Nanobody replacements against a DUF1064 domain-containing protein

The target was a DUF1064 domain-containing protein from Candidatus Scalindua sp., or possibly one domain of it: MSGARWTSKQLEAFEGKRPKVKAQWATIGGKKHYFRSQWEVDFAYYLEMLKQYKQIQEWEYEPKTFWFEQIKRGVRSYLPDFRVTEKDQSIIYYEVKGYMDARSKTKLKRMKKYYPDVKLQLVQASQIKEIRNKFSFLFK

The starting nanobody, numbered sequentially along its chain, was: QVQLQESGGGLVQAGGSLRLSCAVSGIDMSGSIFYWYRQAPGKQRELVAIIFSEIFIYYADSAKGRFTISRDNTKNTVYLQMDNLKPEDTAVYYCNAFFRLKNYWGQGTQVTVSS

The two are predicted to dock like this:
Amino acid sequence: MSGARWTSKQLEAFEGKRPKVKAQWATIGGKKHYFRSQWEVDFAYYLEMLKQYKQIQEWEYEPKTFWFEQIKRGVRSYLPDFRVTEKDQSIIYYEVKGYMDARSKTKLKRMKKYYPDVKLQLVQASQIKEIRNKFSFLFK
Amino acid sequence: QVQLQESGGGLVQAGGSLRLSCAVSGIDMSGSIFYWYRQAPGKQRELVAIIFSEIFIYYADSAKGRFTISRDNTKNTVYLQMDNLKPEDTAVYYCNAFFRLKNYWGQGTQVTVSS
Repeated sequence: MSGARWTSKQLEAFEGKRPKVKAQWATIGGKKHYFRSQWEVDFAYYLEMLKQYKQIQEWEYEPKTFWFEQIKRGVRSYLPDFRVTEKDQSIIYYEVKGYMDARSKTKLKRMKKYYPDVKLQLVQASQIKEIRNKFSFLFK
Repeated sequence: QVQLQESGGGLVQAGGSLRLSCAVSGIDMSGSIFYWYRQAPGKQRELVAIIFSEIFIYYADSAKGRFTISRDNTKNTVYLQMDNLKPEDTAVYYCNAFFRLKNYWGQGTQVTVSS
């Protein structure tokens, strides 16, 4: 008596799936960008709303690459997803990340070590959901 | 460190008024978004009002026309003026700030409206 055979689709479901990047073009705040995930698009809408209601001065997508000049192999640079200019002119960078892999963890560690004065904050799935909840009256 | 402290709750007869205060410390009020929520016994917490910049104010349907949210940045205080109170308004009222992707909550102040 032979056992059941697995289809390709059953094997994918059994092994699990890593979150897929839904990269897309979107125009937000009059600027067209190639966002690398839906979560980045969602966060950009949130930042544009904050700008329109004068809660921040400006936001930028993929604004600056930080180089780790002391590193010769592996993760040698980092490009944060967003830079926000606050009303008081202070700067904070955001990384929007649905899944923290080893490369992403290394990038954050190196930012803390080599650029300790740079403010960098991680934005995860729970925070995107909270943004949607807190501003649901503004999103259609 | 961010701290929110509500005050001004109490017992009031139906048709009466109360003014709730939320003392805020540890953040710049001009760049912050403030909420009033309430939670009655056995019910889920519900939104009452939002003040979001000097320009945007939102009221839940249950509060429209009776409640007024405001703020005074010089006193670091957010207010909720509640007029024409009804027994259905009986709840613990919470001040909440959403600042740099974090929620900050006060401890709540009890409002009880008797018939």

All structures and binding effects described here were computed, and none were measured.

In round 1, swapping in S32→L in CDR1, Y58→L in CDR2 and L101→F in CDR3 gave a far weaker predicted binder than the starting design. Positions 32 and 58 kept their contacts with target Q55 and F137, respectively. L101 had rested against target F43, Y46, Y94, V123 and I131. F101 also reached target Q127, but the nanobody shifted and its R100 lost a backbone hydrogen bond to target Q121. The ring may have been too bulky, though it was not tested alone.

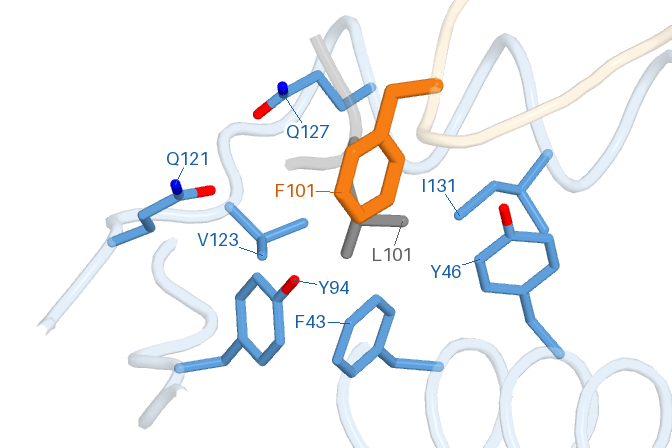
L101→F, with the old side chain in gray, the new one in orange, and target F43, Y46, Y94, Q121, V123, Q127 and I131 in blue. Throughout, dashed lines are the polar contacts of just the one model drawn; the discussion ignores those that don't recur across predictions.

In round 2, predicted binding by the S30→D variant resembled that of the running best, still the starting design. S30 in CDR1 had only grazed target Q55 and K87. D30 and its neighbor G31 formed backbone hydrogen bonds to target Q55, while binder R100 lost its bond to target Q121. The new carboxylate found no salt bridge.

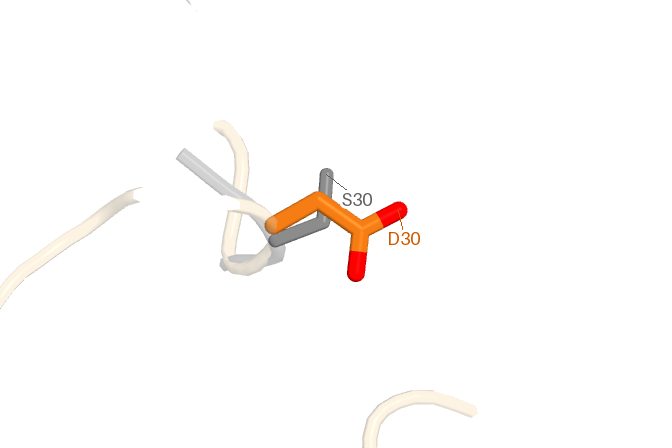
S30→D, with the old binder laid onto the new pose and no target residue near enough to draw.

For the round 3 variant, S53→F, Y58→S and L101→P, predicted target affinity was far lower than the running best's. The complex could not be modelled reliably, so there were no new contacts to compare. Proline restricts the backbone and lacks leucine's reach, which could have disrupted CDR3 packing, but either CDR2 replacement may have contributed.

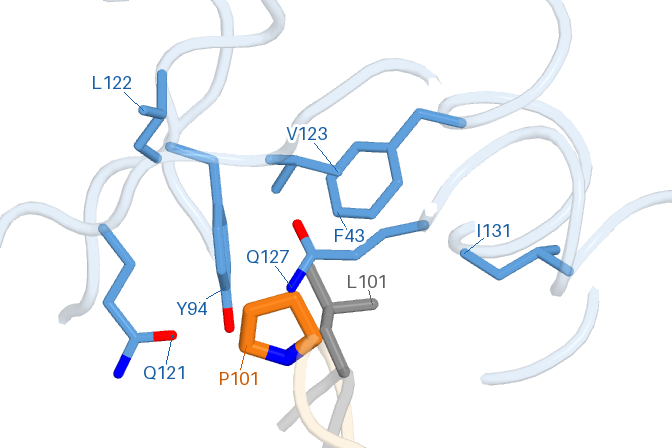
L101→P, with target residues including F43, Y94, V123 and I131.

In round 4, the S53→V variant's predicted affinity for the target decreased. The CDR2 serine had lightly brushed target Y53 and Q55, and valine settled against that tyrosine. Binder G31 and R100 gained hydrogen bonds to target Q55, but binder Y37 lost its bond to target K134, and binder F98 left target Y46. Accommodating the branched side chain may have cost more valuable contacts elsewhere.

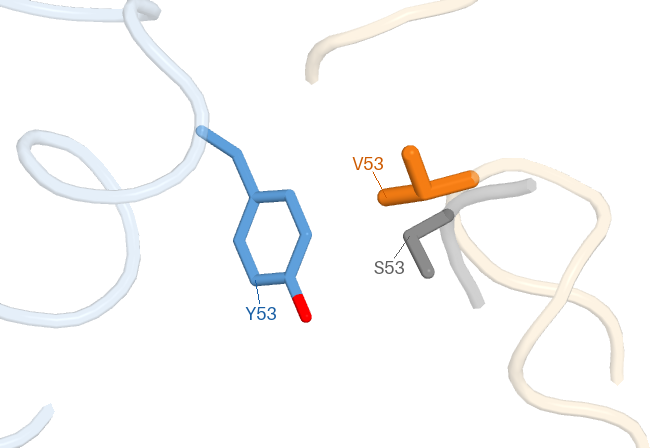
S53→V beside target Y53, with the old binder laid onto the new pose.

In round 5, swapping in G31→V, S32→T and S53→G gave a nanobody predicted to bind much like the running best. V31 lay against target K87, whereas glycine had only skimmed target Q55. T32 and binder S30 gained backbone hydrogen bonds to that glutamine, and position 53 stayed peripheral. The added contacts brought no clear benefit, and the starting design was retained.

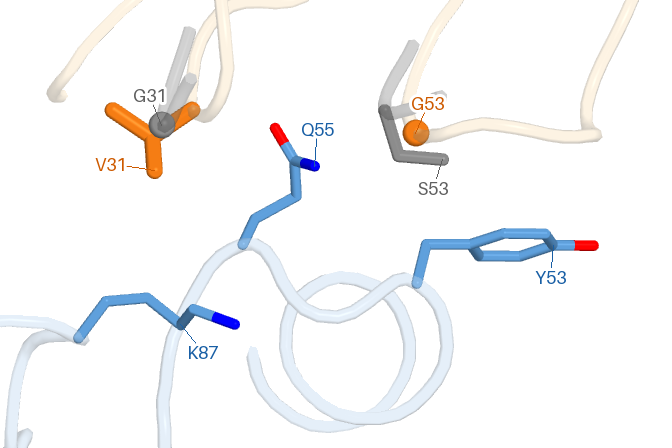
S53→G and G31→V, with target Y53, Q55 and K87.

In round 6, predicted binding by the F56→G, Y58→R and N96→T variant trailed that of the running best. In CDR2, glycine gave up the packing of F56 against target Y53, F137 and L138, although R58 kept target F137 and bonded to the backbone of target L138. In CDR3, T96 lacked asparagine's hydrogen bond to target K134, and binder Y35 lost its bond to that lysine's backbone. Losses at either site could explain the result.

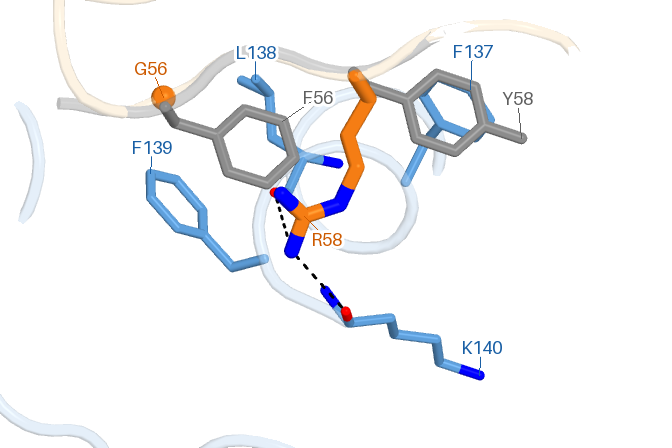
Y58→R and F56→G near target F137, L138, F139 and K140, with the old binder laid onto the new pose.

For the round 7 variant, G31→V and F52→I, predicted target affinity was higher than the running best's. V31 again reached target K87. In CDR2, F52 had contacted target M49, L50, Y53, Q55 and F135, while the smaller I52 met target Y53, Q55 and F137. An aliphatic group may have fitted this largely nonpolar surface more comfortably than a ring, but neither replacement was isolated. Both were carried forward.

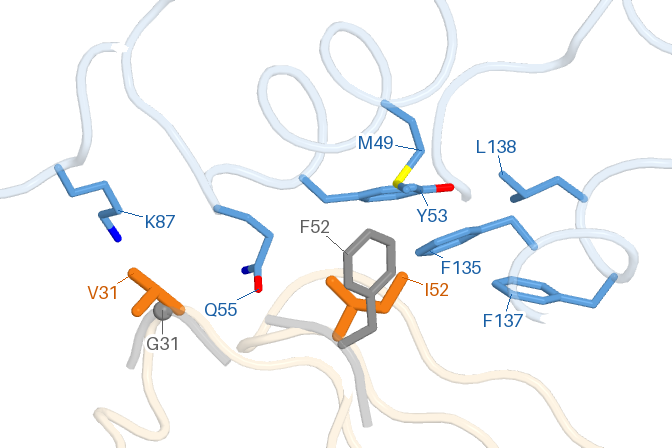
F52→I and G31→V, with target residues including M49, Y53, Q55, K87 and F137.

In round 8, the Y58→N variant's predicted affinity for the target was maintained. The CDR2 tyrosine had leaned on target F137, whereas asparagine had no consistent partner. Binder I50 and I52 picked up target F135 and M49, respectively, so the ring's contribution was probably either small or offset. The replacement was not kept.

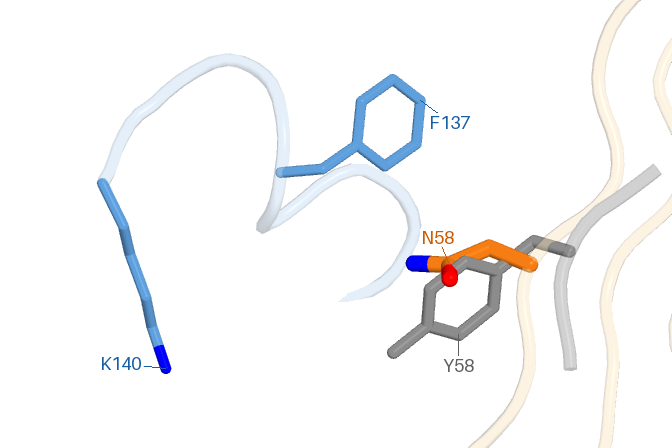
Y58→N, with target F137 and K140.

In round 9, swapping in Y35→F gave a stronger predicted binder, which became the running best. Y35 in CDR1 had lain against target K134 and hydrogen-bonded to its backbone. Phenylalanine gave up the bond, kept the packing and added target F135, while binder I52 gained target M49. A buried hydroxyl must repay the cost of leaving water, and here a purely nonpolar ring appeared to be the better trade.

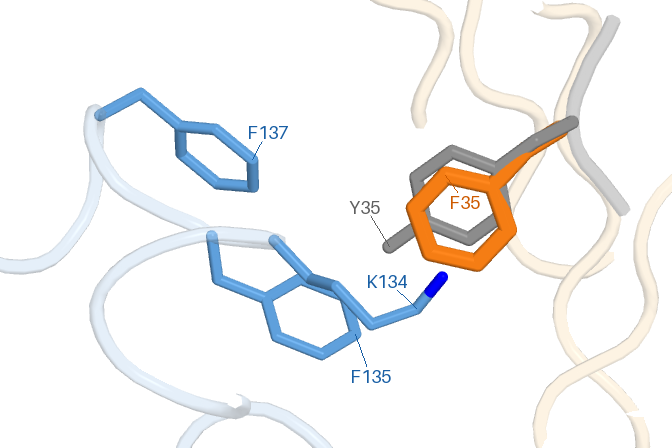
Y35→F, with target K134, F135 and F137.

In round 10, predicted binding by the I52→Q variant trailed that of the running best. Glutamine preserved isoleucine's contacts with target M49, Y53 and Q55 and added side-chain and backbone hydrogen bonds to the last of these. Nearby, binder I55 lost target K54. The new bonds probably did not compensate for placing a polar amide against methionine and an aromatic ring.

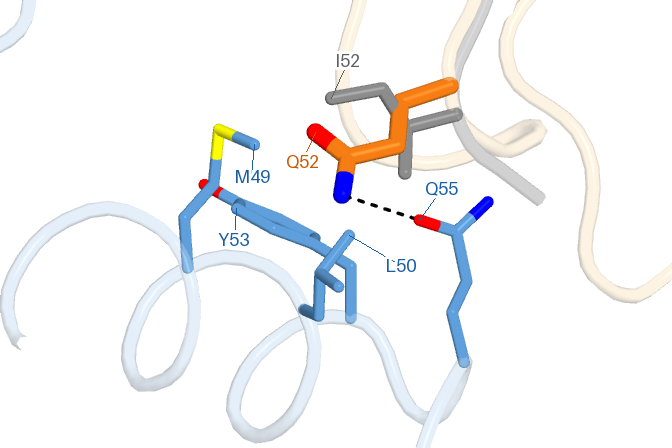
I52→Q, with target M49, L50, Y53 and Q55.

For the round 11 variant, Y58→N on the design now carrying F35, predicted target affinity was similar to the running best's. Tyrosine's packing against target F137 dwindled to a glancing contact, and binder I50 gained target F135. The ring at position 58 again seemed dispensable, and the running best was unchanged.

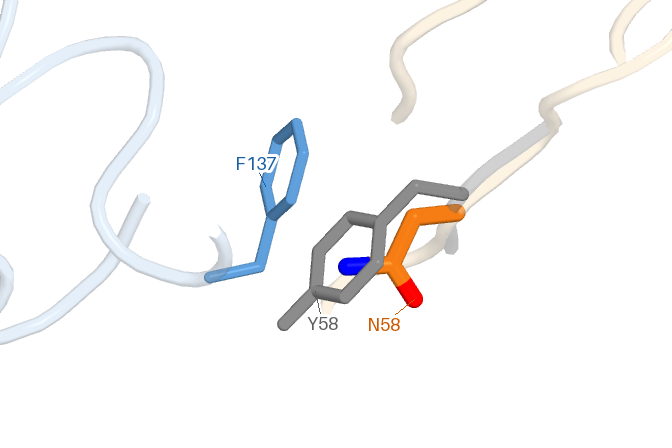
Y58→N beside target F137.

In round 12, the S53→G variant's predicted affinity for the target was maintained. Serine had sat at the fringe of target Y53 and Q55, and glycine kept only a faint contact with the latter. The hydroxyl apparently contributed little at this CDR2 position. Serine stayed in the running best.

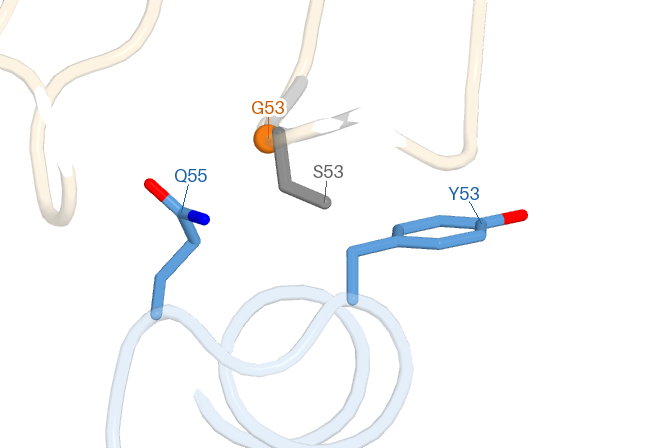
S53→G, with target Y53 and Q55.

In round 13, swapping in I52→K gave a far weaker predicted binder. Lysine kept target Y53 but lost target M49 and Q55, and binder S32 lost its backbone hydrogen bond to that glutamine. New contacts, including a salt bridge from binder D28 to target K87, did not make up the difference. Together with the glutamine result, this suggested that position 52 tolerated polarity poorly and a positive charge still less.

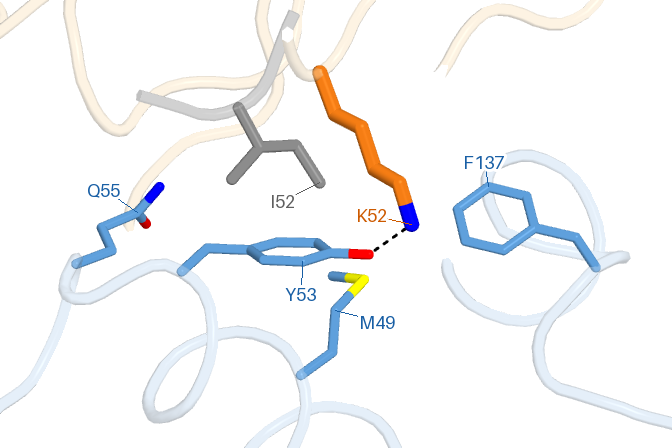
I52→K, with target M49, Y53, Q55 and F137.

In round 14, predicted binding by the S32→T, Y58→N and F98→Y variant surpassed that of the running best. T32 retained the backbone hydrogen bond to target Q55, and N58 largely withdrew from target F137. In CDR3, Y98 kept target Y46, K134 and F135 but lost target I131, while binder L101 gained target Q127. Y58→N alone had been neutral, which pointed toward the other replacements or the combination, but the contacts offered no clear explanation. All three were carried forward.

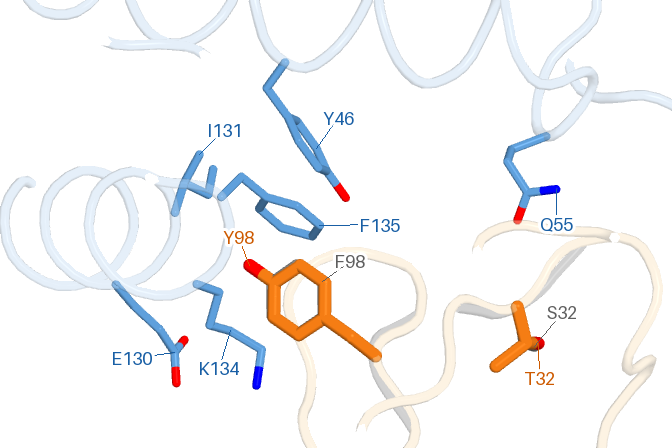
F98→Y and S32→T, with target Y46, Q55, E130, I131, K134 and F135.

For the round 15 variant, S30→L, predicted target affinity was similar to the running best's. Both residues hydrogen-bonded to target Q55 through the CDR1 backbone. A contact that needs no particular side chain would explain why both aspartate and leucine were tolerated here. Serine was retained.

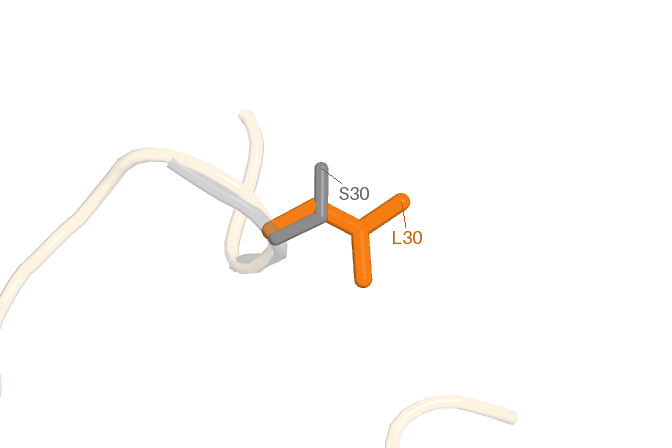
S30→L, with no target residue near enough to draw.

In round 16, the predicted affinity of the T32→Y and R100→V variant decreased. Binder positions 30 and 32 lost their backbone hydrogen bonds to target Q55. In CDR3, R100 had formed a salt bridge with target E86, touched target I92 and bonded through its backbone to target Q121. V100 instead engaged target Y46, L50 and Y94, while binder L101 lost target F43 and Y46. Disruption of either loop could have been responsible.

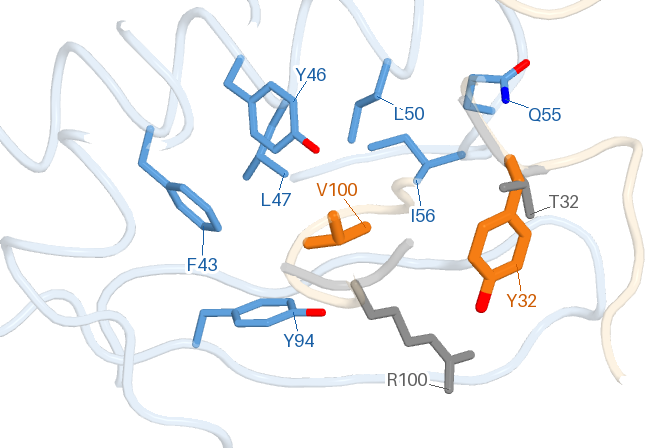
R100→V and T32→Y, with target residues including F43, Y46, L50, Q55 and Y94.

In round 17, swapping in I55→K and N103→Q gave a nanobody predicted to bind much like the running best. In CDR2, lysine only skimmed target Y53, where isoleucine had packed. In CDR3, glutamine preserved asparagine's hydrogen bonds to target E130 and K134 and added packing against both. The longer amide seemed acceptable, though opposing effects could have cancelled. Neither replacement was kept.

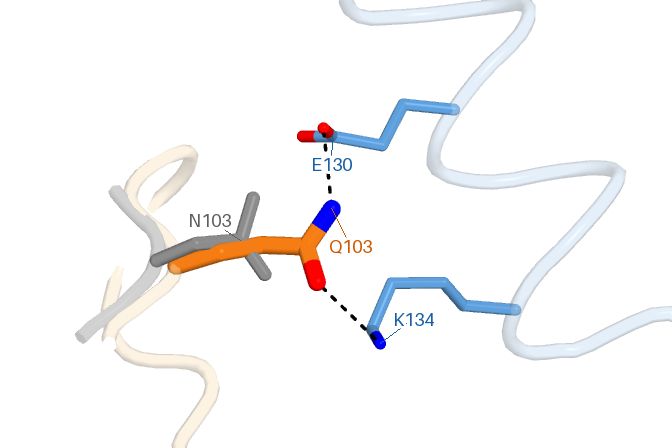
N103→Q, with target E130 and K134.

In round 18, predicted binding by the N103→F variant trailed that of the running best by a wide margin. Phenylalanine lay against target E130 and K134 but could not reproduce asparagine's hydrogen bonds to them. Binder Y98 also lost target K134, and binder L101 lost target Q127. Covering these charged helix residues without supplying a polar partner was the likely penalty.

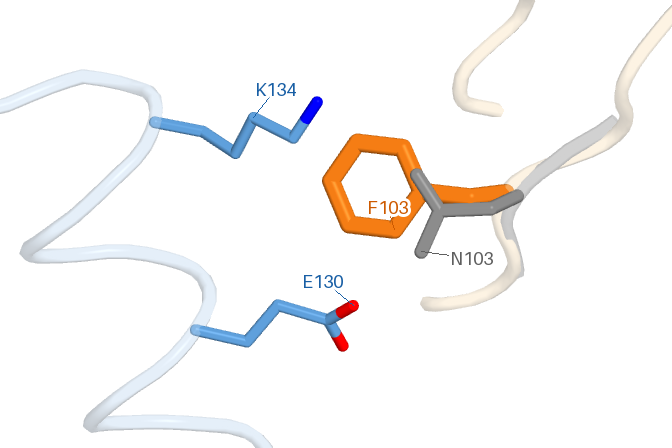
N103→F, with target E130 and K134.

The overall best design came from round 14 and carried G31→V, S32→T, Y35→F, F52→I, Y58→N and F98→Y. It was predicted to bind far better than the starting nanobody, with a confidently modelled interface.

Its sequence was: QVQLQESGGGLVQAGGSLRLSCAVSGIDMSVTIFFWYRQAPGKQRELVAIIISEIFINYADSAKGRFTISRDNTKNTVYLQMDNLKPEDTAVYYCNAYFRLKNYWGQGTQVTVSS

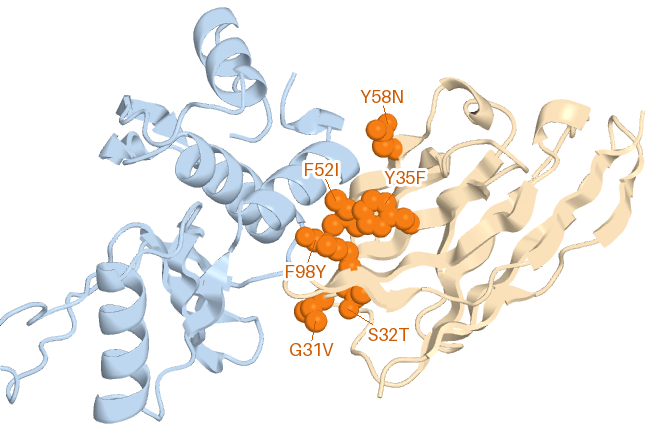
The whole final complex, with the target in pale blue, the binder in pale orange and side chains that differ from the start as orange spheres.

Overall, the predictions favored well-fitted nonpolar and aromatic side chains against the target's helices and adjoining loops. These included F35 on target K134 and F135, I52 on target M49, Y53 and Q55, and Y98 on target Y46, K134 and F135. Binder L101 occupied the patch around target F43, Y46, Y94 and V123, binder F56 spanned target Y53 and F137, and binder V31 reached target K87. Evidence for positions 31, 56, 98 and 101 came only from combined replacements.

Around that packing, the predictions favored polar partners for the target's charges: an amide at binder position 103 for target E130 and K134, framework Y37 and CDR3 N96 for target K134, and binder R100 for target E86. Target Q55 was served by the binder's backbone at positions 30 and 32, with serine or threonine suiting the latter. Positions 30 and 58 left room for variation.

The clearest things to avoid in the predictions were a polar or positively charged residue at binder position 52, a nonpolar ring at 103, and added bulk at 53. Variants that replaced F56, N96, R100 or L101 also fared worse, always alongside other changes. Hydrogen bonds appeared most useful where they met charged side chains, while at positions 35 and 52 the predictions favored nonpolar packing over an extra bond.